Scientist: The target is an MGMT family protein from Desulfuromonadales: MAEKKTGLLFQCIYTLVKQIPPGYVCSYGCLAQKVGCTARTVGFALSALPARNDVPWQRIVNSRGMISPRADGGRHQLQRDLLEIEGVCFDGTNRIDLIAHGWNFP

The starting antibody Fv, numbered sequentially along each chain, is: VH: EVQLQQSGPELVKPGASVKMSCKASGYDFESYLFHWVKQKPGQGLEWIGYIVPFLGISKYNEKFKGKATLTSDKSSSTAYMELSSLTSEDSAVYYCARLFSEGYWGQGTLVTVSA VL: DIVMTQSPATLSVTPGDRVSLSCRASQSNVRNSHWYRQKSHESPRLLIKYASELASGIPSRFSGSGSGSDFTLSINSVEPEDVGVYYCQNNSGGLITFGSGTKLEIK

A model of the two together, with the target as the first chain:
Amino acid sequence: MAEKKTGLLFQCIYTLVKQIPPGYVCSYGCLAQKVGCTARTVGFALSALPARNDVPWQRIVNSRGMISPRADGGRHQLQRDLLEIEGVCFDGTNRIDLIAHGWNFP
Amino acid sequence: EVQLQQSGPELVKPGASVKMSCKASGYDFESYLFHWVKQKPGQGLEWIGYIVPFLGISKYNEKFKGKATLTSDKSSSTAYMELSSLTSEDSAVYYCARLFSEGYWGQGTLVTVSA
Amino acid sequence: DIVMTQSPATLSVTPGDRVSLSCRASQSNVRNSHWYRQKSHESPRLLIKYASELASGIPSRFSGSGSGSDFTLSINSVEPEDVGVYYCQNNSGGLITFGSGTKLEIK
């Protein structure tokens, strides 16, 4: 029962992340609120992804528009490179403008 | 200190293939994307594609699908590009690069296709 | 596909001149324009990222501006070492496009 509920929760998270188009991002907290879970649970679900996957995990950032060191398991530079090629801009303090790049789920 | 060291110049015949290398040092090879860029003599820069060693995936400019094949070997920290069915239009300098963040470029590999 | 059009193709200047190089993207919502300089027989070097941010180690005489579809690289006092070809570059939708280049030369 608990394992089935966790599996459905992770699938819901992944489904919503797949809706974020290239060039846009969403915070852990905003995604968690949409799903009905915690930001920590979103981070855990993304960390559970295998290396080869079709979920654009790079598009999830913290509420300050920054790449979270803890959430990506130390893959900060790869996440930045993936976002940059998608057209996401970082400012001089390594922040993404969430007004310009933030995704609003319909 | 990040360096991208590319293989030496190639003189090849039409119809052949060539495989060039780009050895990365001074950083974690799997933490970044590697881009490849073509420059014909006296011409501009043309993006070929990139490889993501950590994910084992490549993405190509449509113009180079079927022409270029990108691979990597994490044990040697080396990215590779193979060009197939060479013609004179493939005569160029080919760069490997990290285009963003720090902007590191290899020194280029000259490919000359001559009958 | 985004096309990056640069003008002029060649710019002949005297040291100390203020110059501007133009780059226009074919799609109006492009916010990611970057600038490179390539000196003769060298690899390109990043000058400006995100339209206006100076890359590390680049002299302050270089600046960038623009948004949407129109971007400008400015050099407020050209030095002889600035000779080379300048390329703008866009990254959008997971694709990368370079402009045709502007050759800067000294009279």
């Amino acid at each position: 029962m608990a394992e089935k509920k966790t599996g459905l929760l992770f699938q819901c998270i992944y489904t919503l992340v797949k809706q974020i188009p290239p060039g846009y991002v969403c915070s852990y907290g905003c995604l968690a609120q949409k799903v009905g879970c915690t930001a920590r649970t979103v981070g855990f679900a993304l960390s559970a992804l295998p290396a080869r996957n079709d979920v654009p995990w790079q598009r999830i950032v913290n509420s300050r528009g920054m790449i979270s060191p803890r959430a990506d398991g130390g893959r900060h530079q790869l996440q930045r490179d993936l976002l940059e090629i998608e057209g996401v801009c970082f400012d001089g303090t390594n922040r993404i403008d969430l007004i310009a790049h933030g995704w609003n789920f319909p | 200190e990040v360096q991208l060291q590319q293989s030496g110049p190639e003189l090849v015949k039409p119809g052949a293939s060539v495989k060039m290398s780009c050895k990365a040092s001074g950083y974690d090879f799997e933490s970044y994307l590697f881009h490849w860029v073509k420059q014909k003599p006296g011409q501009g820069l043309e993006w070929i594609g990139y490889i993501v060693p950590f994910l084992g995936i490549s993405k190509y400019n449509e113009k180079f699908k079927g022409k270029a094949t990108l691979t990597s070997d994490k044990s040697s920290s080396t990215a590779y590009m193979e060009l197939s069915s060479l013609t004179s239009e493939d005569s160029a300098v080919y760069y490997c690069a990290r285009l963003f963040s720090e902007g590191y470029w290899g020194q280029g590999t000259l490919v000359t296709v001559s009958a | 596909d985004i096309v990056m059009t640069q003008s002029p193709a060649t710019l002949s200047v005297t040291p100390g001149d203020r110059v501007s190089l133009s780059c226009r993207a074919s799609q109006s919502n492009v916010r990611n324009s970057h600038w490179y300089r390539q000196k003769s027989h060298e690899s390109p070097r990043l000058l400006i990222k995100y339209a206006s941010e100076l890359a590390s180690g680049i002299p302050s005489r270089f600046s960038g501006s623009g948004s949407g579809s129109d971007f400008t690289l400015s050099i407020n006092s050209v030095e002889p070492e600035d000779v080379g070809v300048y390329y703008c570059q866009n990254n959008s939708g997971g694709l990368i496009t370079f402009g045709s280049g502007t050759k800067l030369e000294i009279k």

Colleague: Every structure and every effect on binding here is a computed prediction, not a measurement.

Scientist: The first trial changes heavy-chain F to I at position 100, in CDR-H3. How does it compare with the start?

Colleague: It ranks about the same, so the start remains the reference. F100 rests against E84 and I85 on a target helix, while isoleucine keeps only E84. Elsewhere, heavy-chain R98 gains a salt bridge with target D81 and heavy-chain G56 loses its backbone hydrogen bond to target R52, changes that may offset each other.

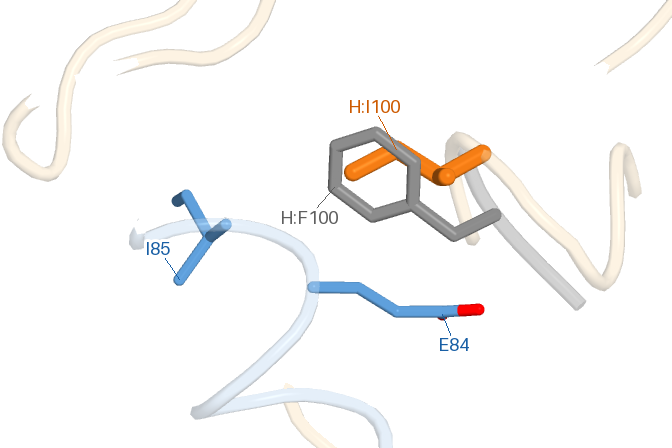
Heavy-chain F to I at position 100 near target E84 and I85, with the old side chain gray, the new one orange and target residues blue. Only one of the repeated predictions is pictured each time, with dashes for its possible hydrogen bonds; the discussion ignores those that don't recur across predictions.

Scientist: What about heavy-chain Y to F at position 32, in CDR-H1?

Colleague: Predicted binding is essentially unchanged, and the tyrosine stays. It lies against target Q77, whereas phenylalanine only grazes L78 and D81. The heavy-chain R98 salt bridge appears again, perhaps compensating for that looser fit.

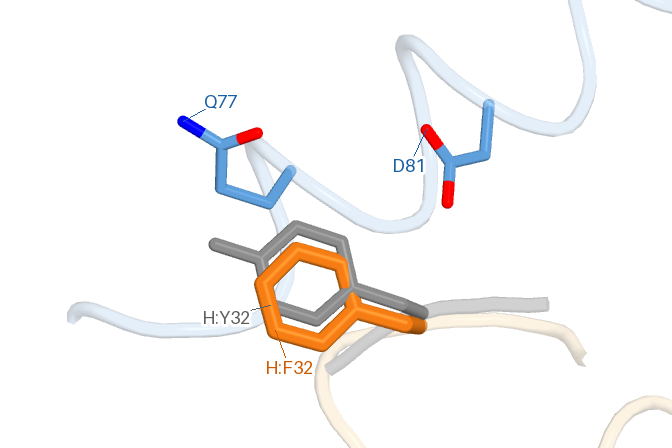
Heavy-chain Y to F at position 32, with target Q77 and D81.

Scientist: And heavy-chain F to L at position 54, in CDR-H2?

Colleague: This design is predicted to bind more tightly and becomes the reference. Phenylalanine presses against target R75 and L78, while leucine just brushes them and G74. Light-chain N32 and Y50 also lose contacts, so the contacts don't explain the gain.

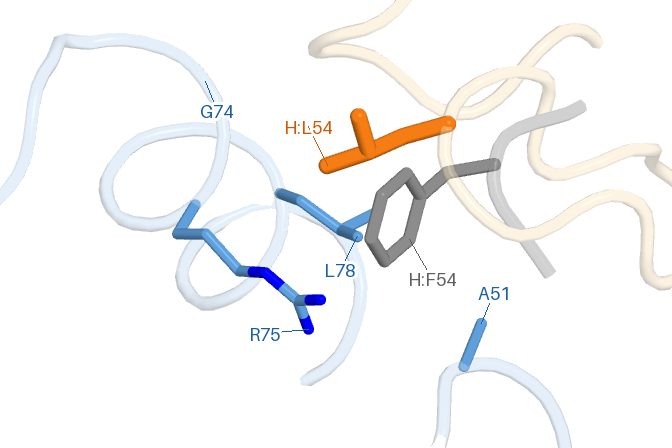
Heavy-chain F to L at position 54, with target A51, G74, R75 and L78.

Scientist: Next is heavy-chain S to D at position 31, in CDR-H1.

Colleague: That ranks worse and is dropped. Serine sits against target G74 and makes a backbone-to-backbone hydrogen bond with L78. Aspartate keeps the bond but loses the G74 contact, which may matter more than the contacts gained elsewhere.

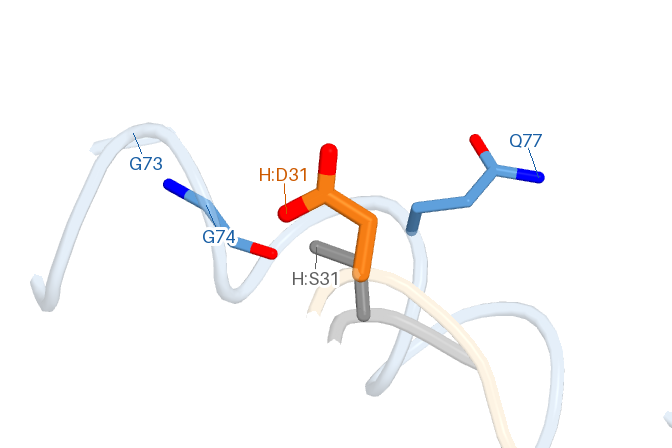
Heavy-chain S to D at position 31, with target G73, G74 and Q77.

Scientist: What does light-chain G to R at position 94, in CDR-L3, do?

Colleague: The design is predicted to bind more weakly, so glycine stays. It lightly touches target I85 and E86, and arginine finds no lasting contact despite the acidic E86. This loop may need glycine's small size or backbone freedom to lie close to the helix.

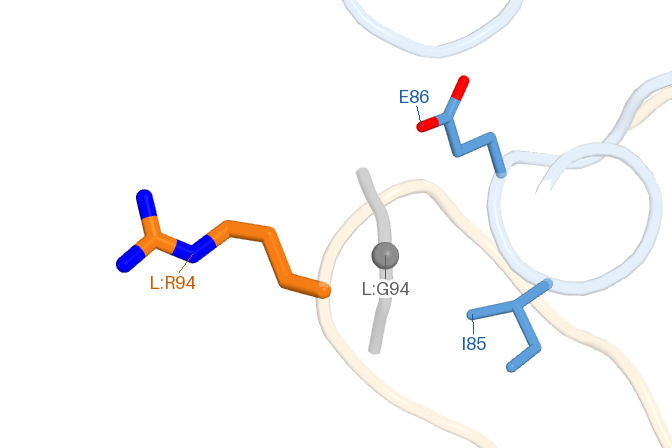
Light-chain G to R at position 94, with target I85 and E86.

Scientist: Back on the heavy chain, how does S to G at position 31 fare?

Colleague: Worse than the reference, which keeps its serine. As with aspartate, the backbone bond to target L78 survives and the G74 contact disappears. Glycine is neutral, so the shared problem is more plausibly that lost contact than charge.

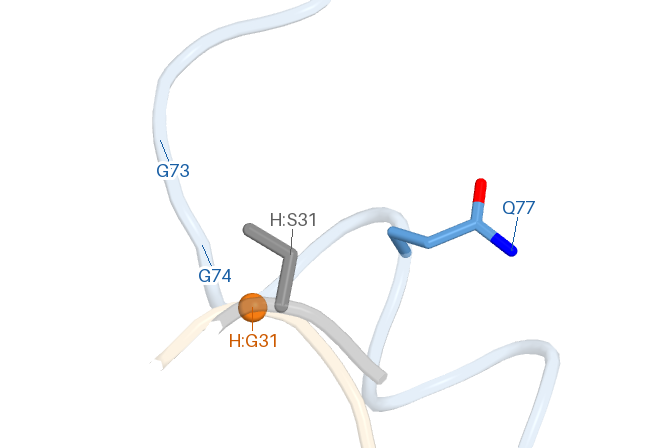
Heavy-chain S to G at position 31, with target G73, G74 and Q77.

Scientist: This trial combines heavy-chain S to E at position 31, Y to N at position 50 and G to A at position 56 with light-chain R to S at position 31.

Colleague: It ranks far worse, and none is kept. The antibody shifts on the target. Heavy-chain E31 touches target G74 but loses the backbone bond to L78, N50 only skims I85 where tyrosine packed, and A56 loses glycine's bond to R52. Light-chain S31 gives up arginine's contacts with target Y24, A100 and H101. Heavy-chain L33 also loses its backbone bond to target D81. No single edit can be blamed.

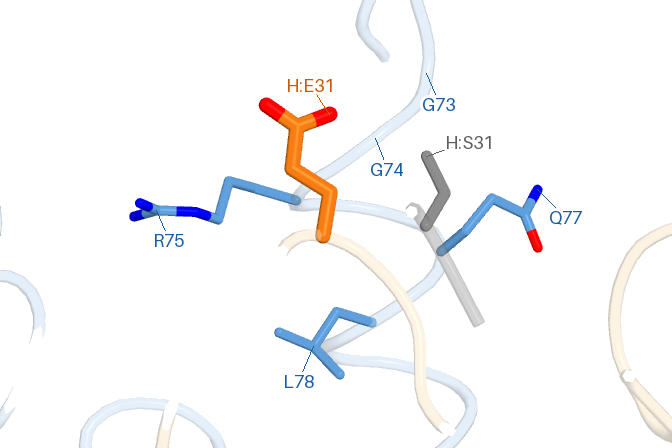
Heavy-chain S to E at position 31, with target G74, R75, Q77 and L78.

Scientist: How about light-chain V to R at position 30, in CDR-L1?

Colleague: Tighter binding is predicted, making this the new reference. Valine has no steady contact. Arginine lies against target H101 and hydrogen bonds to it and to the A100 backbone, probably because it is long and ends in hydrogen-bond donors. Light-chain N32 and G93 also gain bonds to the backbone of target G87 and E86, respectively.

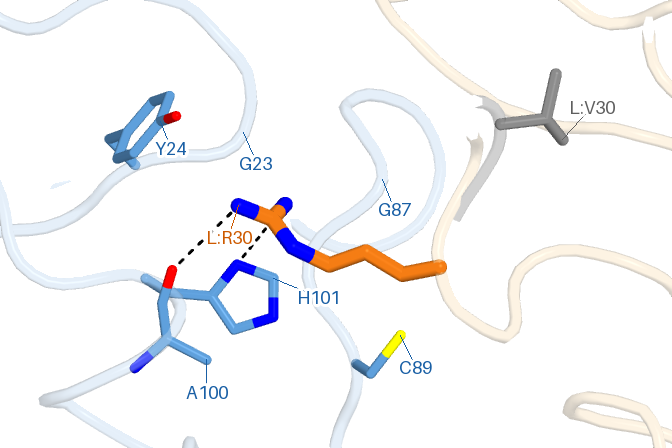
Light-chain V to R at position 30, with the old binder laid onto the new pose near target Y24, A100 and H101.

Scientist: Then heavy-chain Y to V at position 50, in CDR-H2?

Colleague: It is predicted to bind much more weakly and is discarded. Tyrosine covers the hydrophobic target I85, which valine seems too short to reach. Heavy-chain Y32 and L33 also lose contacts with target D81, and heavy-chain L55 with A51, suggesting that the ring helps seat the surrounding loops.

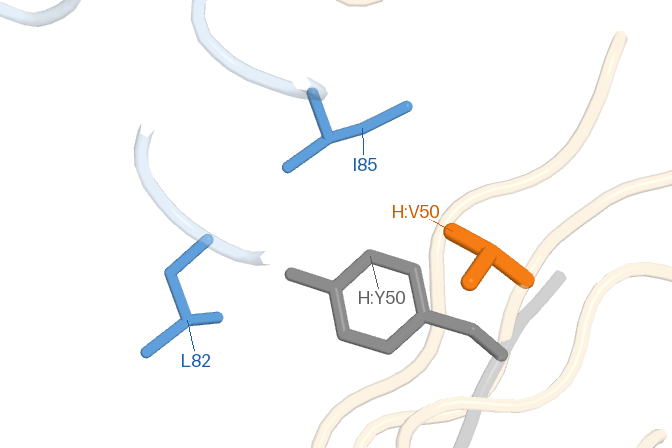
Heavy-chain Y to V at position 50, with target L82 and I85.

Scientist: What follows from light-chain R to G at position 30?

Colleague: The design ranks worse, so arginine stays. The contacts with target A100 and H101 vanish, and light-chain N91 and S92 lose their packing and backbone bond, respectively, with target I85. As with valine, the position seems to lack the reach it needs.

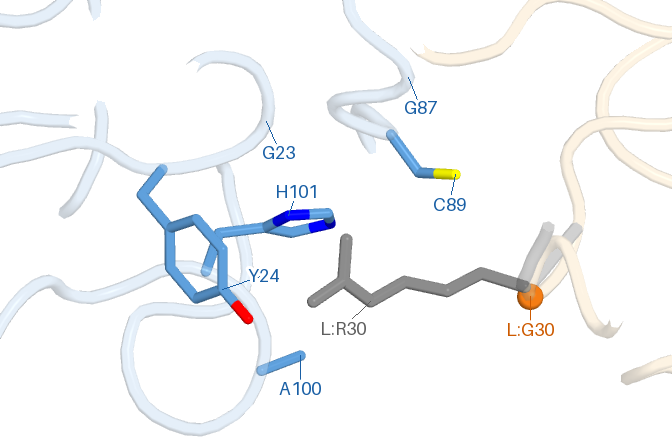
Light-chain R to G at position 30, with target Y24, A100 and H101.

Scientist: And heavy-chain L to D at position 55, in CDR-H2?

Colleague: That ranks better and becomes the reference. Leucine touches target A51 and L78. Aspartate instead lies against R52, in a target loop, and hydrogen bonds to it through its own backbone. A negative charge plausibly suits that arginine, although no salt bridge is predicted.

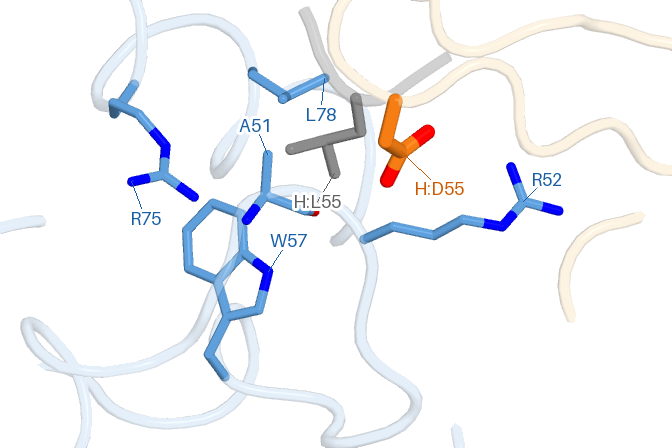
Heavy-chain L to D at position 55, with target A51, R52 and L78.

Scientist: Now heavy-chain S to K at position 101, in CDR-H3.

Colleague: The ranking hardly moves, and the edit is not kept. Serine grazes target Q77 and E84, and lysine only E84. Placing a positive charge near an acidic residue produces no salt bridge here.

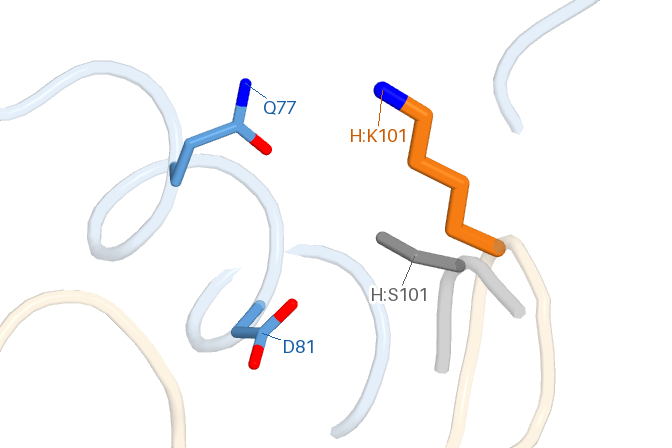
Heavy-chain S to K at position 101, with target Q77 and D81.

Scientist: What about heavy-chain Y to M at position 50?

Colleague: Weaker binding is predicted, so tyrosine stays. Methionine still packs against target I85, but light-chain S92 loses its backbone bond to that residue. The setback is smaller than with valine, suggesting that hydrophobic reach helps but a broad, rigid ring fits better.

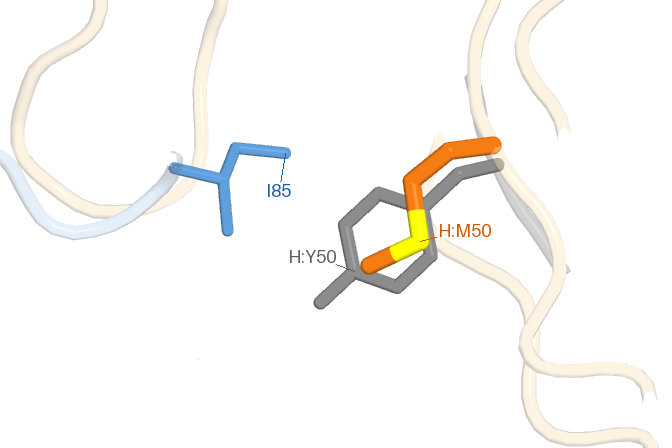
Heavy-chain Y to M at position 50, with target I85.

Scientist: Here heavy-chain S to Y at position 31 and Y to H at position 32 come with light-chain G to K at position 93 and L to S at position 95.

Colleague: Together they rank better, and all enter the reference. Heavy-chain Y31 keeps serine's contacts with target G74 and L78 and extends onto R75. H32 lies against target Q77 and D81 as tyrosine did, but also hydrogen bonds to them, as its ring nitrogens allow. Heavy-chain D28 gains a bond to Q77 too. Light-chain K93 keeps the backbone bond to target E86 and reaches P22, while S95, like leucine, only brushes I85. The credit cannot be assigned to any one edit.

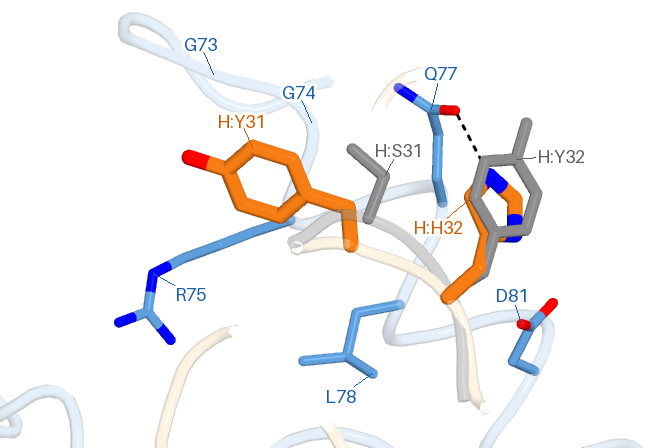
Heavy-chain S to Y at position 31 and Y to H at position 32, with target G74, R75, Q77, L78 and D81.

Scientist: How does heavy-chain S to Y at position 101 compare?

Colleague: It is level with the reference and is not adopted. Serine now lightly touches target D81 and E84, while tyrosine rests on R80. With lysine also making little difference, this position appears tolerant.

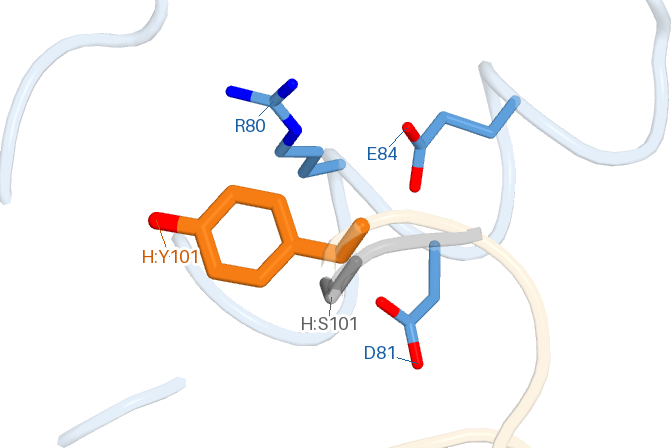
Heavy-chain S to Y at position 101, with target R80, D81 and E84.

Scientist: And light-chain N to S at position 32, in CDR-L1?

Colleague: Predicted binding is much the same, so asparagine remains. Both sit against G87 in a target loop, but only asparagine hydrogen bonds to its backbone. That bond appears dispensable.

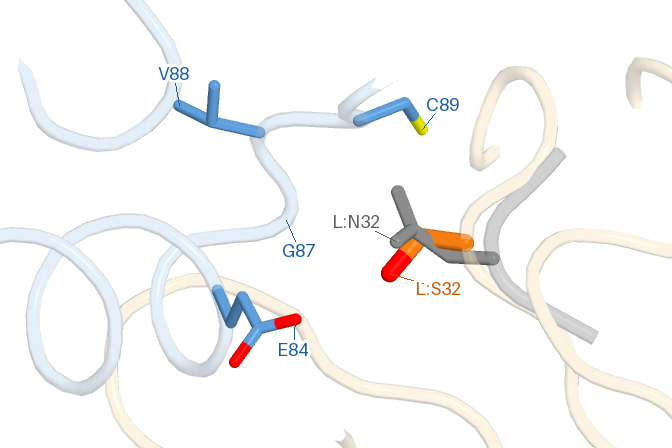
Light-chain N to S at position 32, with target E84, G87 and C89.

Scientist: What about light-chain A to L at position 55, in CDR-L2?

Colleague: There is no real change in rank, and alanine stays. Neither residue makes steady contact with the target, so the added bulk presumably has nothing there to engage.

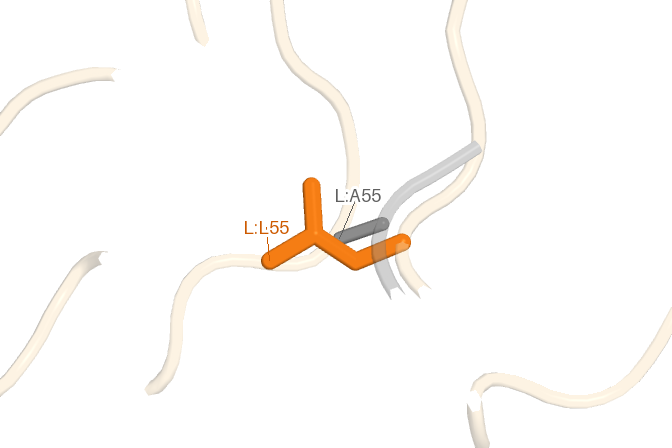
Light-chain A to L at position 55, with no target residue close enough to draw.

Scientist: And light-chain R to K at position 30?

Colleague: The two rank about equally, and the reference keeps arginine. Lysine loses the hydrogen bond to the target A100 backbone but packs against A100 and H101. Set beside valine and glycine, this suggests that a long, basic side chain matters more than that particular bond.

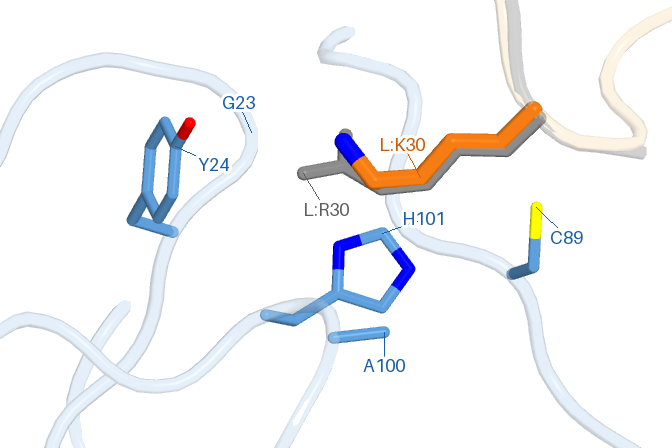
Light-chain R to K at position 30, with target Y24, A100 and H101.

Scientist: Which design is best overall?

Colleague: The one carrying heavy-chain Y31, H32, L54 and D55 with light-chain R30, K93 and S95. It ranks far better than the start, and its interface is predicted with confidence. Its sequence is: VH: EVQLQQSGPELVKPGASVKMSCKASGYDFEYHLFHWVKQKPGQGLEWIGYIVPLDGISKYNEKFKGKATLTSDKSSSTAYMELSSLTSEDSAVYYCARLFSEGYWGQGTLVTVSA VL: DIVMTQSPATLSVTPGDRVSLSCRASQSNRRNSHWYRQKSHESPRLLIKYASELASGIPSRFSGSGSGSDFTLSINSVEPEDVGVYYCQNNSKGSITFGSGTKLEIK

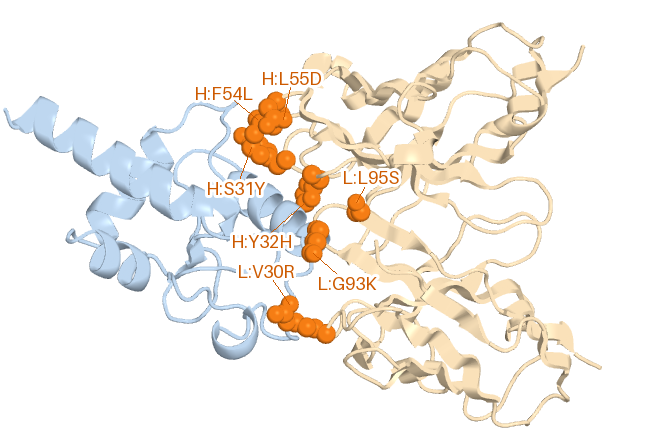
The final complex, with the target pale blue, the binder pale orange and side chains that differ from the start as orange spheres.

Scientist: So what does this target want from a binder?

Colleague: The predictions favor a grip along the helical stretch from target G74 to E86. Target I85 is surrounded by heavy-chain L33, Y50 and F100 and light-chain N91 and I96, and heavy-chain position 50 does best with the aromatic tyrosine. Light-chain S92, K93 and G94 add backbone bonds to target I85 and E86.

Toward the other end, the favored design has heavy-chain Y31 against target G74 and R75, and the polar H32 bonding to Q77 and D81, though these edits appear only within a group. Heavy-chain position 54 prefers leucine to phenylalanine. At the edges, the predictions favor aspartate at heavy-chain position 55 beside target R52, and arginine or lysine at light-chain position 30 reaching target A100 and H101.

They disfavor valine or methionine at heavy-chain position 50, aspartate or glycine at heavy-chain position 31, short side chains at light-chain position 30, and arginine in place of light-chain G94.